Student: How does a binder grip helices where leucine, isoleucine and tyrosine lie among polar and charged groups that need partners once water is displaced? That is the problem posed by the DnaB-like helicase N-terminal domain protein of Orientia tsutsugamushi.

The target: MEKDLAKIAPSNIQAEQMILGAILINNRALYNINEFLLPEHFYEPLHGKIYKSINLIISKGISATVISLKKYARQ

The starting nanobody: QVQLQESGGGLVQAGGSLRLSCAASGSIVSRYWGTWYRQAPGKQREWVATMQRNGDIYYASSVEGRFTLSRDNAKNTVYLQMNSLKPEDTAVYYCNLKDEDGDYWGQGTQVTVSS

A model of the two together, with the target as the first chain:
């Protein structure tokens, strides 16, 4: 089993995009990933902010999608 | 499977305090995101607060600063401390535990805040 997602790959930007994409495709993945991954672990600060927004949206019981991110990021 | 029992609801005057408890059996609460929702008669269910597995906590703006979510792993229980209660807080409060595979709900506990 993968034990530490924070140690992924020399291409941090691509790995970060893949992690965020995977969560948006399957929101239930966040429940496991969240134990090991914090917004400040992201190399790209914007990716960290997106991750934090995803955590908030899913905490509210709302599906995190590109559309809901755009809507709730303005609030 | 996981069973949840809420308790601690009741009738309280505005400005008062209550502590809701959500006791779990069948699994440990720290495996899950713990959430409280509430539902007033004739209204949609409203999100109140969530504690993520890593301990981060998010609150609805309507309750932030007045409500405190906590977890006691030894008692396998999630708590919602509600201070400075208002009539608008009157609702049935539901505990929810959720992870990648499961989504478990309690039966709810009534909170009534009189003016």
């Amino acid at each position: 089993m993968e034990k530490d997602l924070a140690k992924i790959a020399p291409s941090n930007i691509q790995a970060e995009q893949m992690i965020l994409g995977a969560i948006l495709i399957n929101n239930r993945a966040l429940y496991n990933i969240n134990e090991f991954l914090l917004p400040e672990h992201f190399y790209e600060p914007l990716h960290g902010k997106i991750y934090k927004s995803i955590n908030l949206i899913i905490s509210k019981g709302i599906s995190a999608t590109v559309i809901s991110l755009k809507k709730y990021a303005r609030q | 499977q996981v069973q949840l029992q809420e308790s601690g609801g009741g009738l309280v005057q505005a400005g008062g305090s209550l502590r809701l408890s959500c006791a779990a059996s069948g699994s440990i609460v720290s495996r899950y995101w713990g959430t409280w929702y509430r539902q007033a008669p004739g209204k949609q269910r409203e999100w109140v607060a969530t504690m993520q597995r890593n301990g981060d906590i998010y609150y609805a703006s309507s309750v932030e600063g007045r409500f405190t979510l906590s977890r006691d792993n030894a008692k396998n229980t999630v708590y919602l401390q509600m201070n400075s209660l208002k009539p608008e807080d009157t609702a049935v409060y539901y505990c929810n535990l959720k992870d990648e595979d499961g989504d478990y709900w309690g039966q709810g506990t009534q909170v009534t805040v009189s003016s």

Tutor: Every structure and binding effect here is computed, not measured. Numbering is sequential along each chain, not an antibody scheme. Each step swaps binder residues in the reference, the best design so far.

Student: G34A alters a CDR1 glycine with no steady target contact. Gain, loss or no change?

Tutor: Essentially no predicted change, so it isn't kept. Alanine finds no steady partner either, although binder Tyr58 now meets target Asn55.

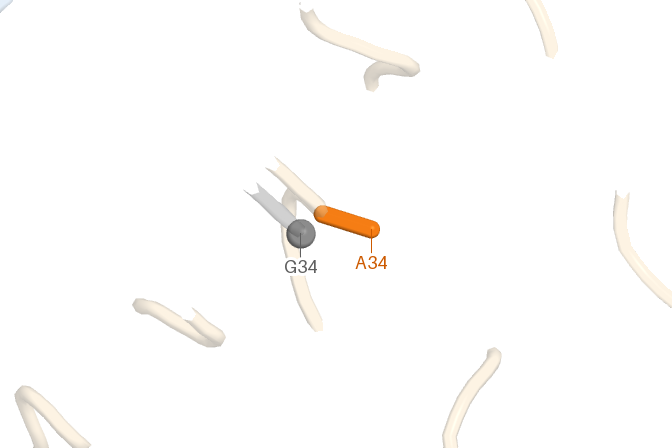
G34A, with no target residue near enough to draw; close-ups show old side chains gray, new ones orange and target residues blue. Throughout, dashed lines are the polar contacts of just the one model drawn; the text goes by what most predictions agree on, which may be fewer bonds.

Student: Binder Arg53 salt-bridges target Glu35 and hydrogen-bonds to Tyr31's backbone, binder Tyr58 rests on target Leu56, and binder Asp101 grazes target Arg28. True or false: R53I+Y58N+D101G changes binding very little.

Tutor: False; predicted binding deteriorates. The variant can't be placed reliably, and no single swap can be blamed.

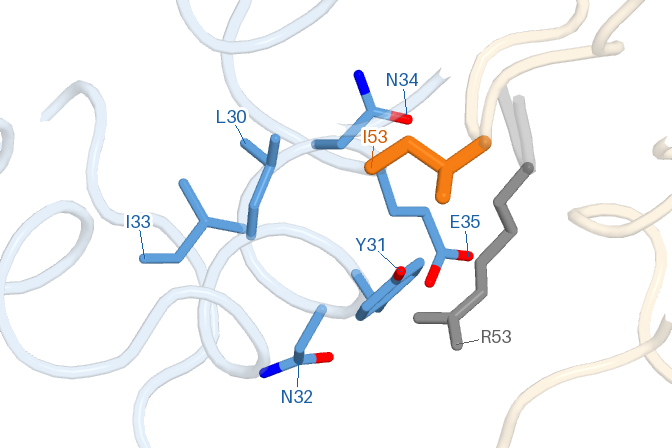
R53I overlaid on the earlier pose, beside target Tyr31 and Glu35.

Student: Binder Trp33 nestles against target Leu30, Tyr31, Asn34, Ile58 and Ser59. In CDR3, Lys98 leans on target Tyr31, while Glu100 skims target Arg28, Tyr31 and Asn32. Is W33T+K98L+E100Q worth pursuing?

Tutor: No, it is predicted to bind far worse, with no dependable pose. Threonine probably can't cover the tryptophan's broad patch, though the other swaps may contribute.

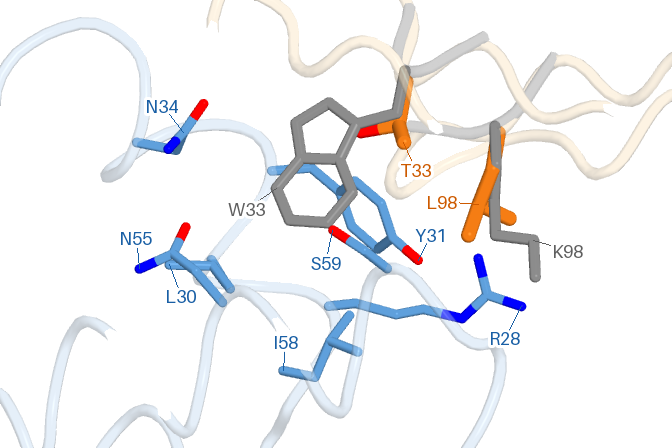
W33T and K98L overlaid on the earlier pose, near target Leu30, Tyr31 and Ile58.

Student: R53G alone removes the CDR2 arginine that holds target Glu35 and Tyr31. Will the target be bound less tightly?

Tutor: No, more tightly in the prediction, and this becomes the reference. Gly53 only brushes target Asn34, but binder Asn54 gains packing and a backbone hydrogen bond there. Perhaps shedding the long side chain lets the loop settle, outweighing the salt bridge.

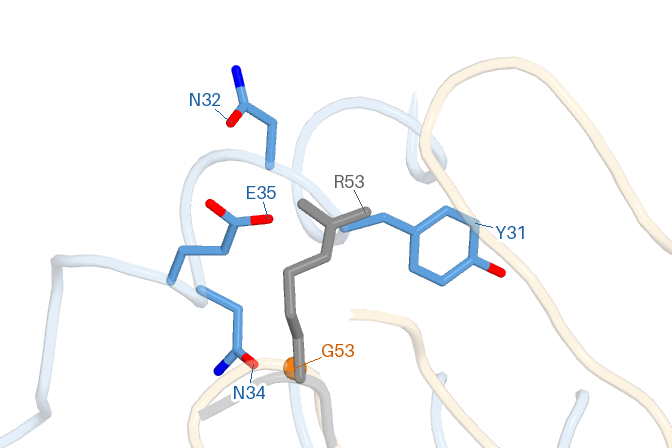
R53G beside target Tyr31, Asn34 and Glu35.

Student: Binder Thr50 touches target Ser59 and hydrogen-bonds to its backbone, while binder Gly53 and Asn54 meet target Asn34. What does T50S+G53D+N54T do to affinity?

Tutor: It sharply reduces predicted affinity, leaving no trustworthy pose. Aspartate may repel target Glu35, or the other swaps may disturb CDR2's hydrogen bonds.

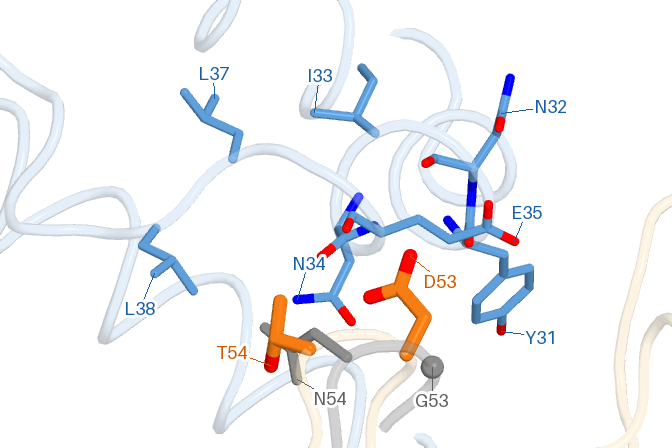
N54T and G53D overlaid on the earlier pose, near target Asn34 and Glu35.

Student: Y58R replaces the CDR2 ring lying on target Leu56. What's it likely to do to binding?

Tutor: Likely diminish it greatly; no convincing complex is predicted. A charged side chain presumably suits that leucine poorly.

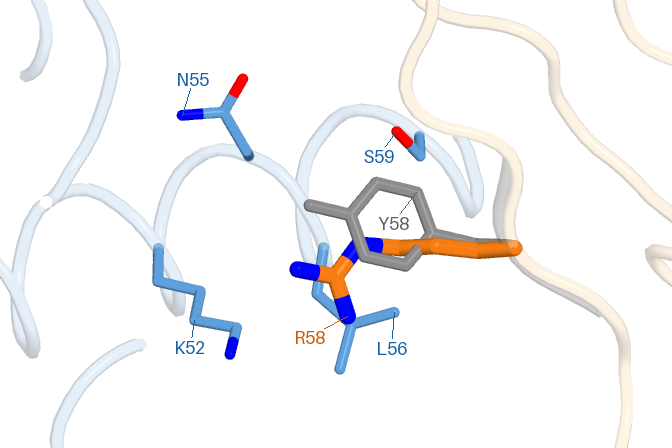
Y58R overlaid on the earlier pose, near target Lys52, Asn55 and Leu56.

Student: Y58M+K98R+E100R replaces that same ring, the lysine on target Tyr31, and a glutamate whose backbone now bonds to target Arg28. Gain, loss or no change?

Tutor: A predicted gain, and all three swaps join the reference. Met58 lies against target Asn55 and Leu56. Arg98 stays on target Tyr31 and adds hydrogen bonds to the target backbone at Ile58 and Ser59, while Arg100 makes only glancing contacts. Arginine suits the exposed carbonyls at a helix end, and methionine suits leucine, but their contributions can't be separated.

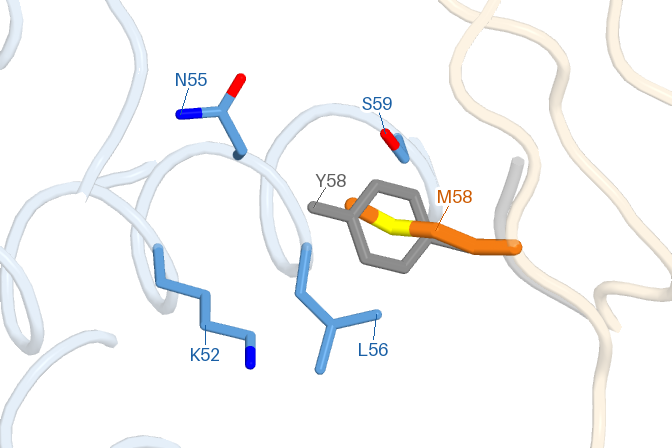
Y58M beside target Asn55, Leu56 and Ser59.

Student: Binder Trp33 still covers its patch. In CDR3, Asp101 grazes target Arg28, and Gly102 bonds to it through the backbone. True or false: W33Y+D101Q+G102W changes binding very little.

Tutor: False; computed binding deteriorates badly, and the pose is uncertain. A smaller ring at 33 or bulk replacing a flexible glycine could be responsible.

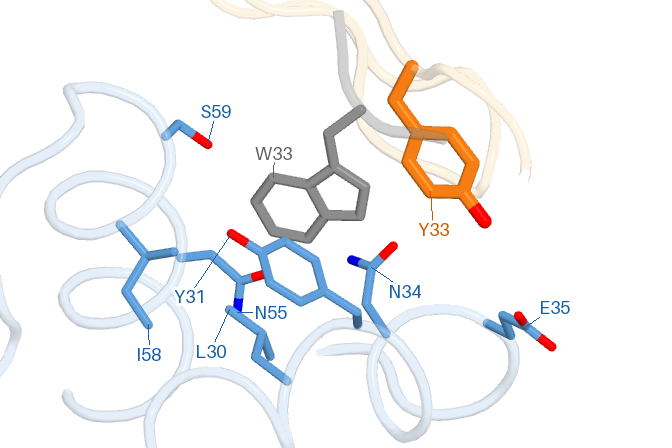
W33Y overlaid on the earlier pose, among target Leu30, Tyr31, Asn34 and Ile58.

Student: Binder Gln52 hydrogen-bonds to target Asn34, Asn55 and Ser59. Binder Asn54 holds target Asn34, and binder Asp101 skims target Arg28. Is Q52N+N54H+D101Y worth pursuing?

Tutor: No, it is modelled as binding worse. His54 spreads over target Asn34, Glu35 and Leu38, Tyr101 stays peripheral, and salt bridges appear elsewhere. Yet Asn52 loses the glutamine's hydrogen bonds, plausibly because it is one carbon too short.

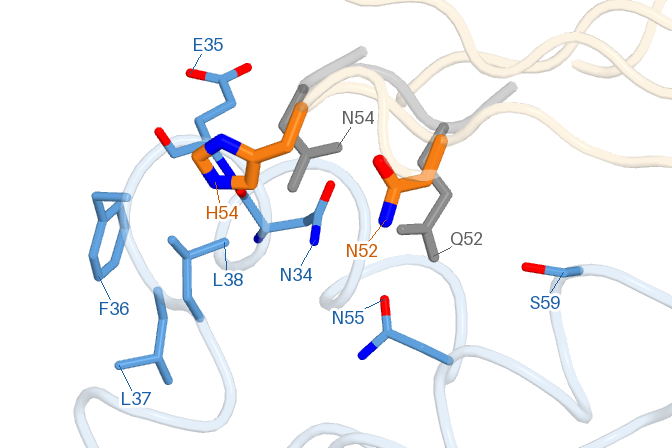
N54H and Q52N near target Asn34, Leu38 and Asn55.

Student: T50A removes the hydroxyl that bonds to target Ser59's backbone. Will the target be bound less tightly?

Tutor: Yes, far less tightly by prediction, with no reliable pose. This lone swap suggests that threonine's hydrogen bond, its snug fit, or both matter.

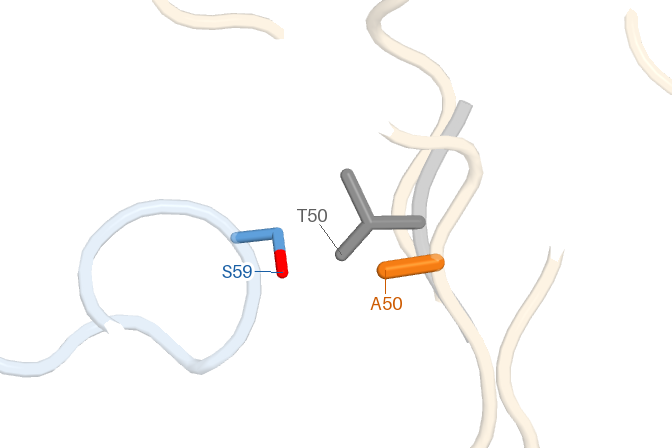
T50A beside target Ser59.

Student: Thr35 in CDR1 scarcely reaches target Ser59. What does T35F do to affinity?

Tutor: It reduces expected affinity steeply. Phe35 presses on that serine, but framework Tyr37 loses its packing and hydrogen bond with target Lys60, and binder Gln52 loses packing on target Asn34. The ring probably crowds its neighbours.

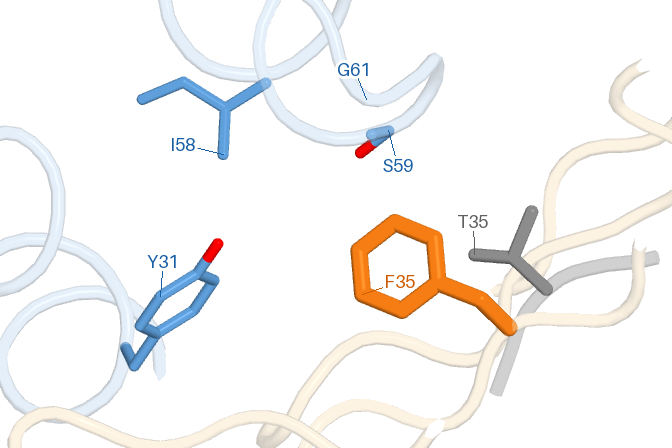
T35F near target Tyr31, Ile58 and Ser59.

Student: T50V+D56F+D99Q changes the threonine on target Ser59, an aspartate grazing target Leu38, and another whose backbone bonds to target Arg28. What's the likely effect?

Tutor: Much weaker predicted binding. Phe56 finds no steady partner, and Gln99 keeps the backbone bond. Val50 retains threonine's packing without its hydrogen bond, which hints at the hydroxyl's importance without isolating it.

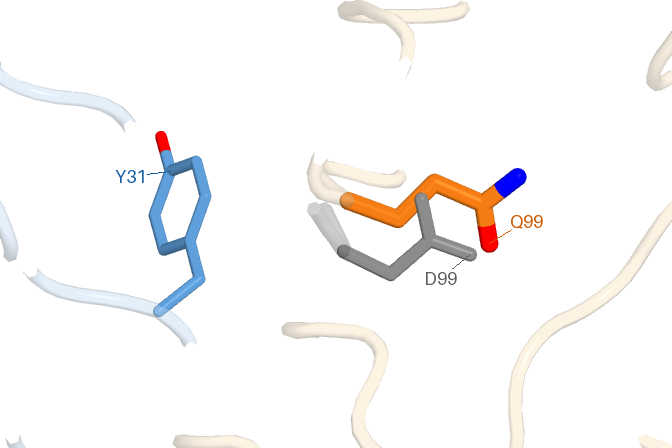
D99Q near target Tyr31.

Student: T50L again replaces the threonine bonded to target Ser59. Gain, loss or no change?

Tutor: A large predicted loss, with no credible placement. Leucine lacks the hydroxyl and may be too big; extra hydrophobic surface seems no substitute.

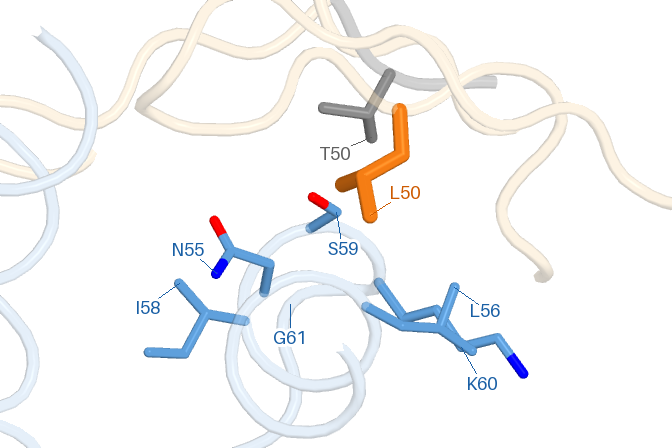
T50L overlaid on the earlier pose, near target Leu56, Ser59 and Lys60.

Student: Binder Gly53 brushes target Asn34. Binder Arg100 skims target Arg28, Tyr31 and Asn32, and neighbouring Asp101 just reaches target Arg28. True or false: G53N+R100K+D101Y changes binding very little.

Tutor: True, as predicted binding goes, so the reference stands. Asn53 hydrogen-bonds to target Asn34 and Glu35, and Lys100 rests on target Tyr31 and Asn32. However, binder Gln52 and Asn54 lose some contact with target Asn34, so the effects may cancel.

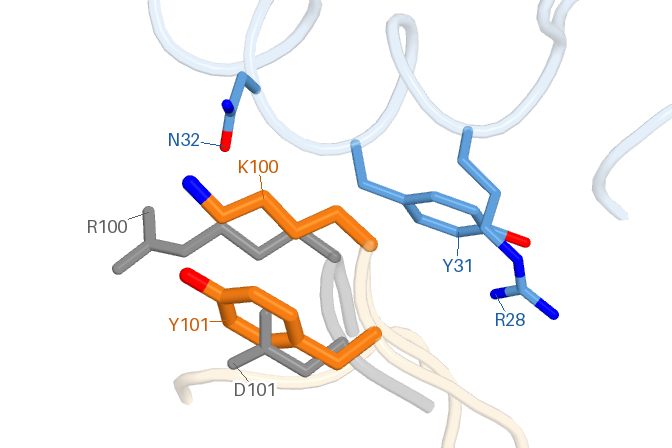
R100K and D101Y near target Arg28, Tyr31 and Asn32.

Student: Binder Ile28 has no steady contact, while binder Gly53 and Asp56 lightly touch target Asn34 and Leu38, respectively. Is I28T+G53T+D56G worth pursuing?

Tutor: Yes, it is predicted to bind better and becomes the reference. Thr53 only grazes target Asn34 and Glu35, the other two make no steady contact, and binder Gln52 and Asn54 each lose a hydrogen bond. The contacts don't explain this gain.

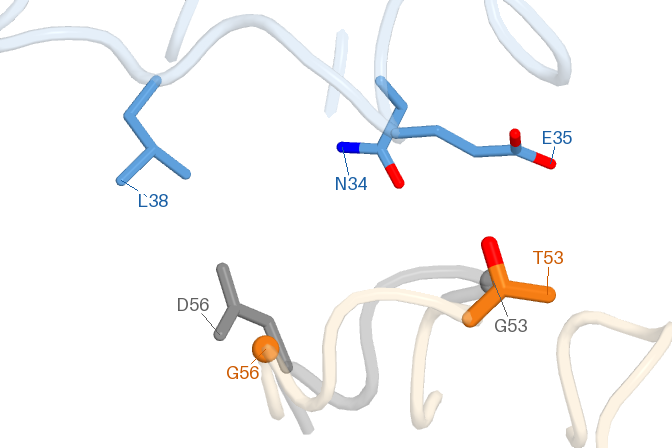
G53T and D56G near target Asn34, Glu35 and Leu38.

Student: W33F+D99L+R100Q changes the broadly packed tryptophan, an aspartate now skimming target Tyr31, and an arginine now nestled against and hydrogen-bonded to target Arg28. Will the target be bound less tightly?

Tutor: Yes, much less tightly in the model. Leu99 and Gln100 bond to target Arg28 and Asn32, respectively, but Phe33 misses target Asn34 and Ile58, and binder Thr50 loses its hydrogen bond. The smaller ring may unsettle the core, though it isn't tested alone.

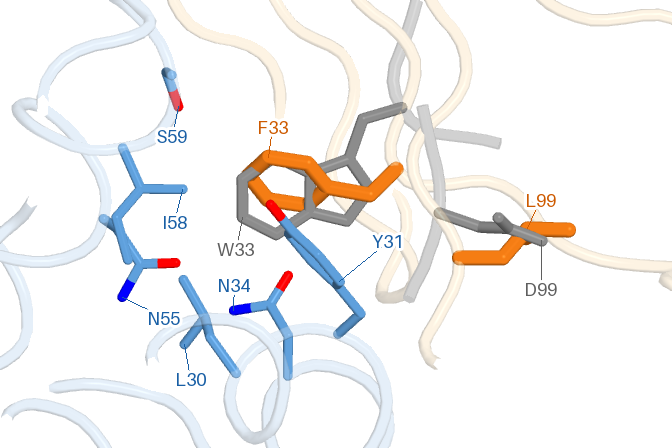
W33F and D99L near target Leu30, Tyr31 and Ser59.

Student: Which design comes out best?

Tutor: The one carrying I28T+R53T+D56G+Y58M+K98R+E100R. It is predicted to bind far better than the start, with a confidently modelled interface.

Its sequence: QVQLQESGGGLVQAGGSLRLSCAASGSTVSRYWGTWYRQAPGKQREWVATMQTNGGIMYASSVEGRFTLSRDNAKNTVYLQMNSLKPEDTAVYYCNLRDRDGDYWGQGTQVTVSS

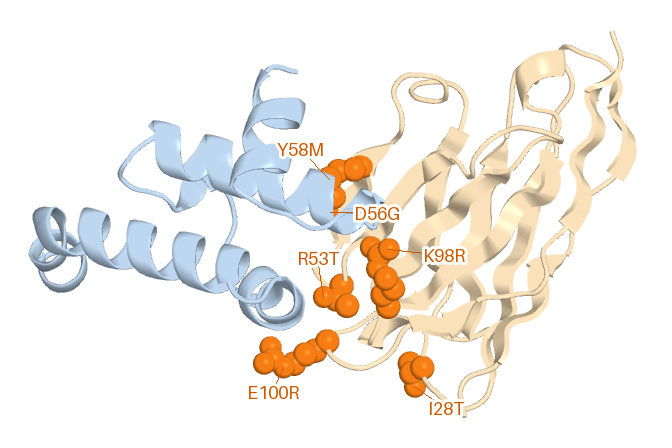
The final complex, with the target pale blue, the binder pale orange and side chains differing from the start as orange spheres.

Student: So what does this target want from a binder?

Tutor: The predictions favor hydrogen bonds to the target backbone from Ile58 to Lys60, supplied by binder Tyr37, Trp47, Thr50 and Arg98. They favor tryptophan at 33 over the patch around target Tyr31, and methionine or tyrosine at 58 against target Leu56. The amides of binder Gln52 and Asn54 pair with target Asn34, the glutamine also reaching target Asn55, while binder Arg100 meets target Arg28. Binder position 53 does well with glycine or threonine and needs no salt bridge.

On the binder, the predictions argue against replacing Thr50, a bulky ring at 35 and arginine at 58. Shrinking Trp33 or shortening Gln52 also looks costly, though that evidence comes only from combined swaps.